The binder covers a patch of strands and loops near the C-terminus of a bacterial acetyltransferase, where valines and prolines lie among exposed backbone groups and charged side chains. It is a 63-residue minibinder that meets this surface with its second and third helices and the loop between them.

Target sequence: MDDLEKMKSGAWCHAIRPQIGEALRRTEELMFRFNQLPPSSTAEREAILRGLFARLGRDCIIHSPFHCDFGTQIAIGDHFVGNYNLTILDEAPVTIGNHVFIGPNVGLYTVTHALDAGQRNAGIMRSRPITIGDDVWIGGNTVVMQGVRIGSGSVIGAGSVVTHDIPAGVIAFGNPCRVVRPITAADRIETVL

Starting binder: METVEEKLKRLIEKGSDEDTVNEIKVGLEAAKQGDKTEKQRKEVLESARYIAEKRLKELEEEQ

Predicted starting complex, target first:
Amino acid sequence: MDDLEKMKSGAWCHAIRPQIGEALRRTEELMFRFNQLPPSSTAEREAILRGLFARLGRDCIIHSPFHCDFGTQIAIGDHFVGNYNLTILDEAPVTIGNHVFIGPNVGLYTVTHALDAGQRNAGIMRSRPITIGDDVWIGGNTVVMQGVRIGSGSVIGAGSVVTHDIPAGVIAFGNPCRVVRPITAADRIETVL
Amino acid sequence: METVEEKLKRLIEKGSDEDTVNEIKVGLEAAKQGDKTEKQRKEVLESARYIAEKRLKELEEEQ
């Protein structure tokens, strides 16, 4: 298994490889163009993302700037909103369900470098997938670390550092992110719809 | 088949960290809320099960 396959599978790998560098540069060029297009160029902006992502559902909005390392391991369901300055390091798969809202300045980071400086300097790294369920809201300025699963229906408060899995149907926040309580019918507000 | 509650009991017996135990407890409570469809309840319960199973496997490997 070559280093690109090791990276995607979560095995320790040597990331300093021409093949990996070429893939990263290819995506960097696409993201540069995506981020230079005006917001009104909706068809071209969408076409860039659909040509790059493993999946992009219908009725999605991703504001610029947007950055990812590969893009090809990003799978997103329907009715997704990614706000300004979303960064996805998809060395391992990042899977996002339907009706997900992600606030500005959020990072989804599948990458970990070796803690030993010599190994890190030699390009030793691994990556673990991130999974976000349906109906999740992630508040702005949050980072989600490698290997984390956030269950459907959960709300992550702004400014969180999510280092562990979050169950479905809860509100969680903080650094490190802690589960606070279930989201219940009592949270429903009275509105005129 | 072992329930999520039984898995939680085993986690506590094995000395799992308080944060993981709390996450599973709150997930179980979320699954019990009366405002959920059966499909939603199953999804919430399986989310808590996943967390419990992952932690049990980690603890068993530390043995």

The structures and all effects on binding are computed predictions, not measurements.

At the start, binder helix 2 lies along the target's Arg178 to Pro182, the following loop reaches Thr184 and Ala185, and helix 3 covers Gly147, Arg149 and the stretch from Asp165 to Ala168. Throughout, residues numbered above 100 are the target's and the rest are the binder's.

## Trial 1: positions 23 and 36

With p.Glu23Trp/p.Lys36Val, predicted affinity decreases. Glu23 in helix 2 rests against the target's Val179, while Lys36 in the loop only grazes Ile183. The variant cannot be placed reliably, and neither swap can be blamed alone. The starting design stays.

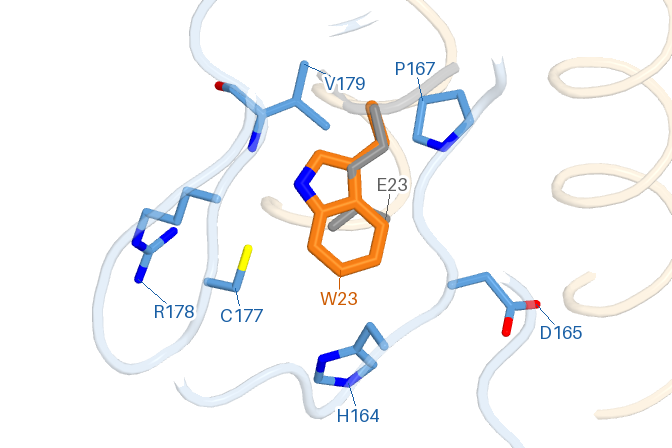
The p.Glu23Trp swap near target Asp165, Pro167 and Val179, with the old side chain gray, the new one orange and target residues blue. Here and below, any dashes link polar atoms that lie close in one sampled model; the discussion ignores those that don't recur across predictions.

## Trial 2: positions 22 and 26

The pair p.Asn22Trp/p.Val26Trp weakens the modelled interaction. In helix 2, Asn22 hydrogen-bonds to the backbone of Val179, and Val26 nestles among Val170, Val179, Arg181 and Pro182. No dependable pose emerges with the tryptophans, which may be too bulky for this closely fitted face.

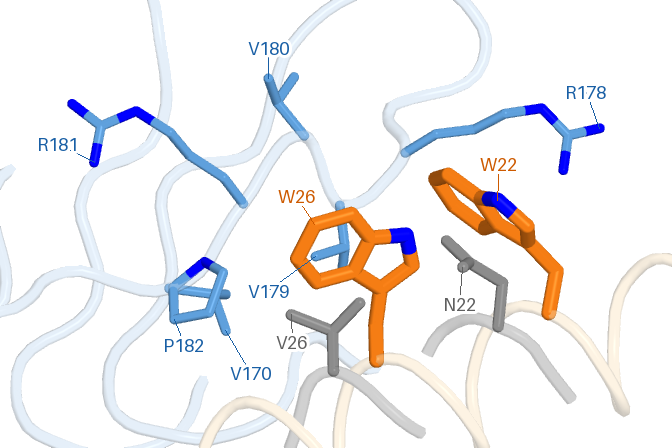
The p.Asn22Trp/p.Val26Trp swaps beside target Val170, Val179, Arg181 and Pro182.

## Trial 3: position 7

After p.Lys7Leu, predicted affinity is essentially unchanged. Lys7 sits in helix 1 without a lasting target contact, so there is presumably little to gain or lose. The variant's placement is uncertain, and the swap is not kept.

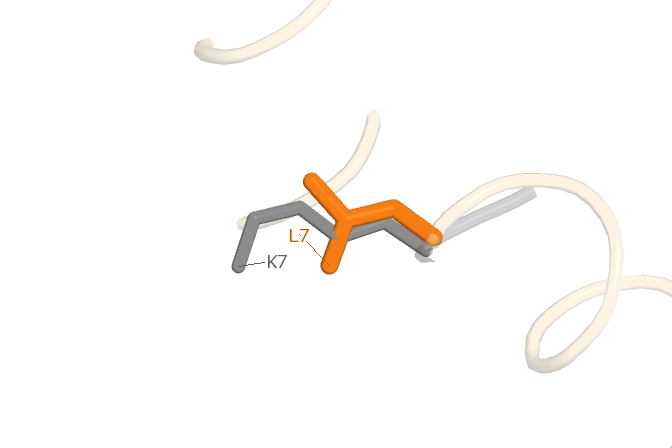
The p.Lys7Leu swap, with no target residue near enough to draw.

## Trial 4: position 54

The p.Lys54Ser variant is less likely to bind, by the model. From helix 3, Lys54 forms a salt bridge with Asp165 and a hydrogen bond to the backbone of Gly147. Serine lacks both the charge and the reach, a likely explanation, although there is no reliable pose to check it against.

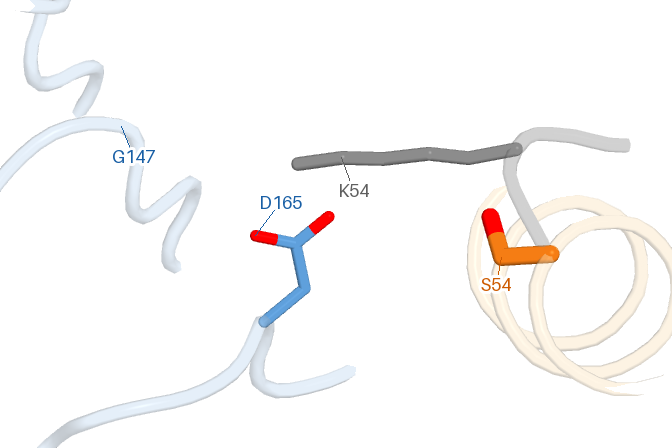
The p.Lys54Ser swap with target Gly147 and Asp165.

## Trial 5: position 23

On its own, p.Glu23Phe decreases predicted affinity. An aromatic ring might seem a good partner for Val179, which the glutamate leans on, yet the binder no longer settles into a clear position. The site may have too little room for a rigid ring.

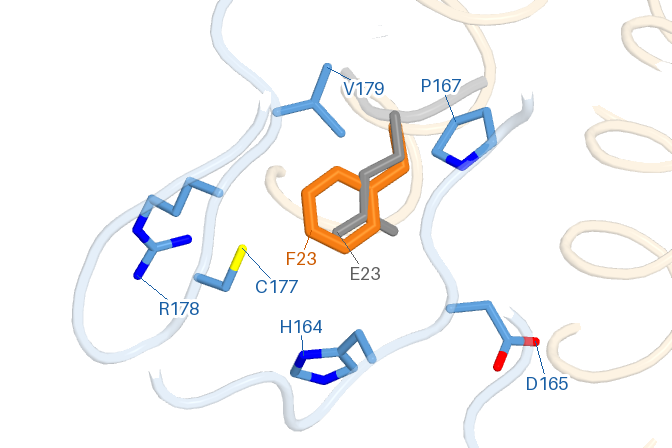
The p.Glu23Phe swap among target Asp165, Pro167 and Val179.

## Trial 6: position 50

The modelled interaction is about as strong with p.Tyr50Trp as without it. Tyr50 in helix 3 lies against Arg149. Either aromatic ring could plausibly cover an arginine, but the tryptophan's contacts cannot be established. Tyrosine stays.

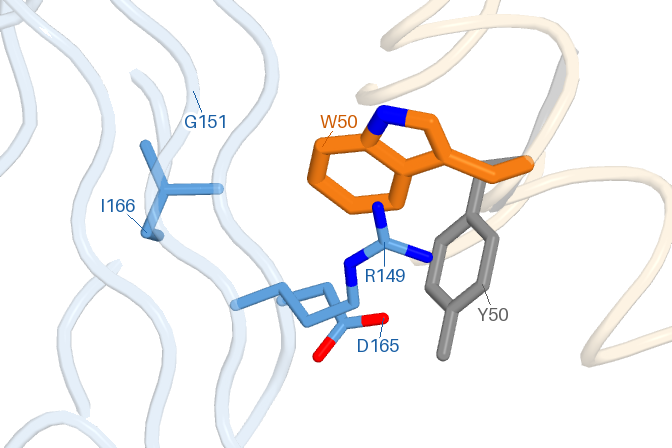
The p.Tyr50Trp swap near target Arg149, Asp165 and Ile166.

## Trial 7: position 51

With p.Ile51Thr, the modelled interaction gets weaker. Ile51 in helix 3 presses against Asp165 and Pro167. The smaller, more polar threonine probably covers the proline ring less well, though the variant's pose is too uncertain to show this.

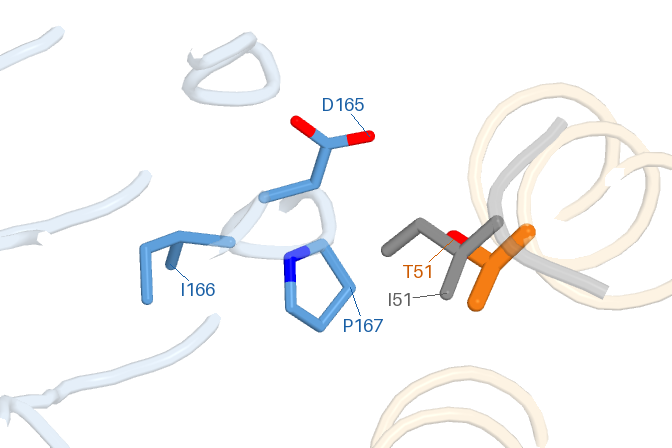
The p.Ile51Thr swap beside target Asp165, Ile166 and Pro167.

## Trial 8: position 44

The swap p.Val44Ala increases predicted affinity, giving a new best design so far. Val44 in helix 3 sits against Ala168, whereas alanine only brushes it. No added contact explains the gain, but trimming the branched side chain may let the helix seat more comfortably, and alanine generally favors helices.

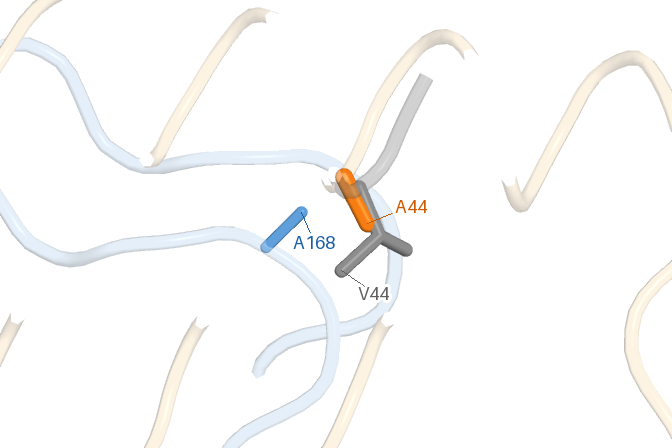
The p.Val44Ala swap opposite target Ala168.

## Trial 9: position 19

Adding p.Asp19Phe to the Ala44 design leaves predicted affinity about level. Asp19 in helix 2 lies against Arg178 and forms a salt bridge with it. Phenylalanine keeps the packing but gives up the charge pairing, apparently an even trade, and is not carried forward from this trial.

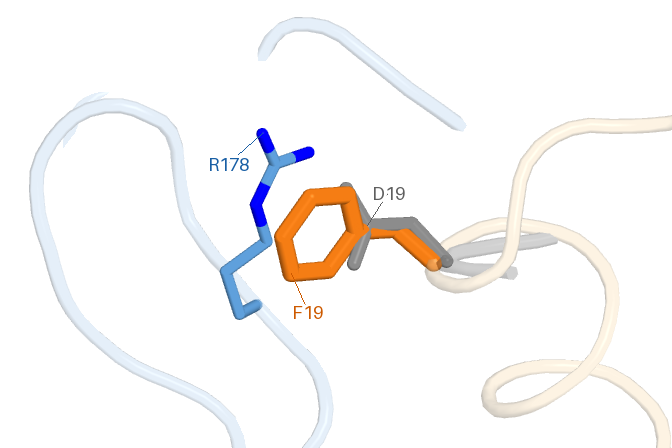
The p.Asp19Phe swap beside target Arg178.

## Trial 10: position 36

With p.Lys36Asp, the design is far less likely to bind, by the model. Lys36 makes only glancing contact with Ile183, and the aspartate variant has no trustworthy pose. So slight a contact does not explain so large a loss; the reversed charge or an altered loop shape may be responsible.

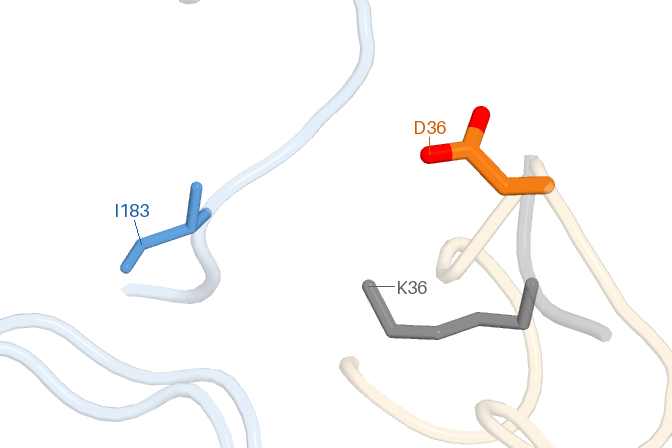
The p.Lys36Asp swap near target Ile183.

## Trial 11: positions 23 and 33

Together, p.Glu23Ser/p.Gln33Met strengthen the modelled interaction, and both join Ala44 in the best design so far. Where Glu23 leans on Val179, serine just skims Asp165, Pro167 and Val179. In the loop, Met33 keeps glutamine's contact with Thr184 and also reaches Pro182, a suitable partner for a flexible, nonpolar chain.

Nearby, Ala30 shifts from Gly169 to Pro182, Asp35 meets Thr184, and Asn22 recovers its hydrogen bond to the Val179 backbone. This suggests a small reseating of helix 2, though neither swap can be credited separately.

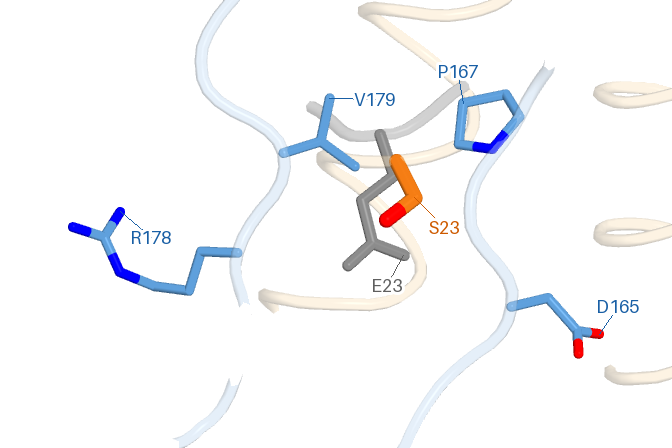
The p.Glu23Ser swap with target Asp165, Pro167, Arg178 and Val179.

## Trial 12: positions 36 and 55

The combination p.Lys36Tyr/p.Arg55Lys decreases predicted affinity and is dropped. By now Lys36 hydrogen-bonds to the backbone of Ile183. Tyrosine keeps that bond, packs against Ile183 and also bonds to the Gly169 backbone. Position 55 in helix 3 has no persistent target contact with either side chain. Elsewhere, Asp19 gains contact with His164 while Asp35 loses Thr184. The contacts look richer, if anything, and do not account for the result.

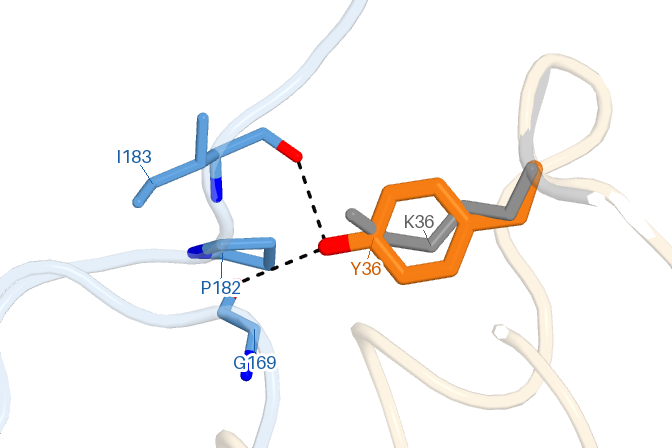
The p.Lys36Tyr swap near target Gly169, Pro182 and Ile183.

## Trial 13: position 19

Tried on the design carrying Ser23 and Met33, p.Asp19Phe increases predicted affinity and is kept. Here Asp19 touches Arg178 without a salt bridge, whereas phenylalanine spreads across His164, Pro176 and Arg178. Asp17 also gains a hydrogen bond to His164, Ser23 bonds to the Asp165 backbone, and Asn22 meets Arg178.

The contrast with trial 9 probably reflects the changed setting: there is now no salt bridge to sacrifice, and the ring reaches a broader surface.

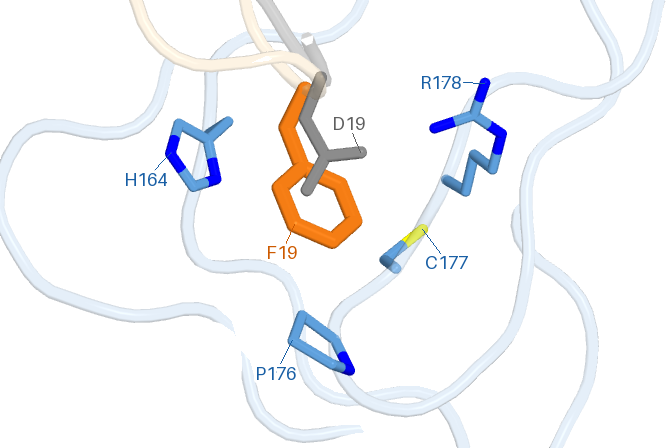
The p.Asp19Phe swap among target His164, Pro176 and Arg178.

## Trial 14: position 27

After p.Gly27Leu, the modelled interaction gets much weaker. Gly27 in helix 2 lightly touches Pro167, and the leucine variant cannot be positioned with confidence. Glycine's value may be the space it leaves, letting the helix approach the target closely.

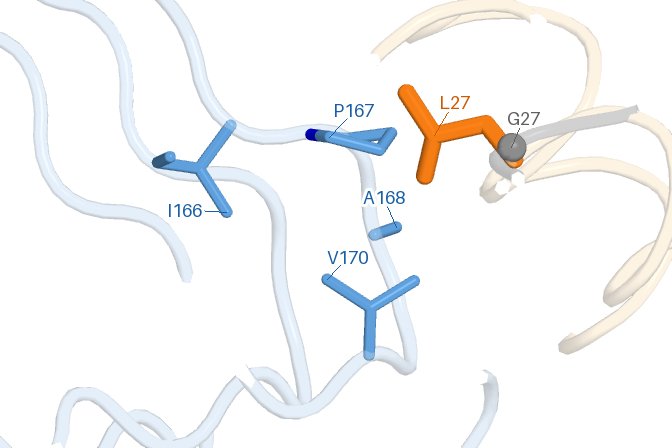
The p.Gly27Leu variant laid onto the earlier design's pose, with target Ile166, Pro167, Ala168 and Val170.

## Trial 15: position 23

With p.Ser23Lys, predicted affinity decreases sharply. Lysine retains serine's hydrogen bond to the Asp165 backbone and adds packing against Val179. However, Asp17 loses its bond to His164, Phe19 leaves His164 and Pro176, and the binder's Glu43 comes near the like-charged target Asp134. A long side chain here seems to displace the binder, consistent with the earlier aromatic swaps at this position.

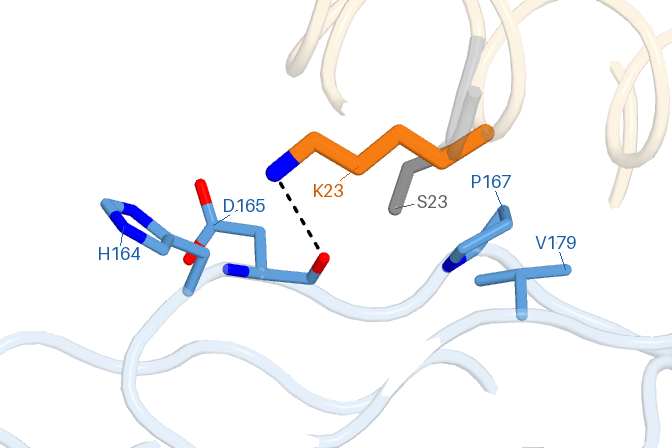
The p.Ser23Lys swap with target His164, Asp165, Pro167 and Val179.

## Trial 16: positions 19 and 44

The p.Phe19Ile/p.Ala44Gly variant is about as likely to bind, by the model, as the best design so far, which stays. Isoleucine covers His164, Pro176 and Arg178 as phenylalanine does, and glycine, like alanine, hardly reaches Ala168. Asp17 and Ser23 lose their hydrogen bonds to the target, Asn22 parts from Arg178, and Glu43 approaches Asp134. Preserved packing at position 19 may cushion these changes, but the swaps could also offset each other.

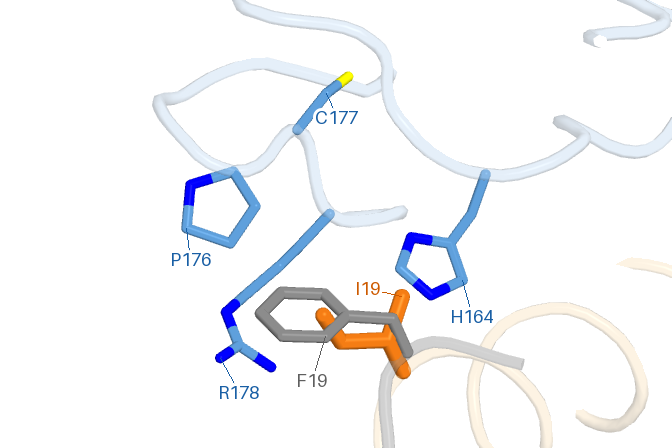
The p.Phe19Ile swap among target His164, Pro176 and Arg178.

## The resulting design

The overall best is the design from trial 13, p.Asp19Phe/p.Glu23Ser/p.Gln33Met/p.Val44Ala. Its predicted affinity is far higher than at the start, and its interface is modelled with confidence.

Final binder: METVEEKLKRLIEKGSDEFTVNSIKVGLEAAKMGDKTEKQRKEALESARYIAEKRLKELEEEQ

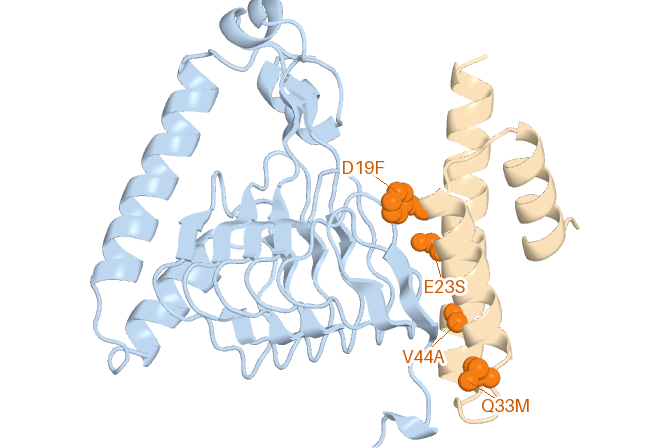
The whole final complex, with the target pale blue, the binder pale orange and side chains that differ from the start as orange spheres.

## What this target wants

The predictions favor nonpolar packing along the target's His164 and Pro176 to Thr184: a hydrophobic side chain at binder position 19, given the right neighbors, and a compact Val26, with Met33 supported only in combination with Ser23. On helix 3 they favor hydrophobic Ile51 over Pro167 and long, positive Lys54 beside Asp165, while either tyrosine or tryptophan serves at position 50. Asn22, Ser23, Asp35, Lys36, Ser47 and Lys54 supply modelled hydrogen bonds to the target's exposed backbone.

They also favor small residues where the helices appear to approach closely, namely Ser23, Gly27 and Ala44. The changes to avoid, by the model, are bulk at 23 or 27, paired tryptophans at 22 and 26, short polar replacements at 51 or 54, and aspartate at 36.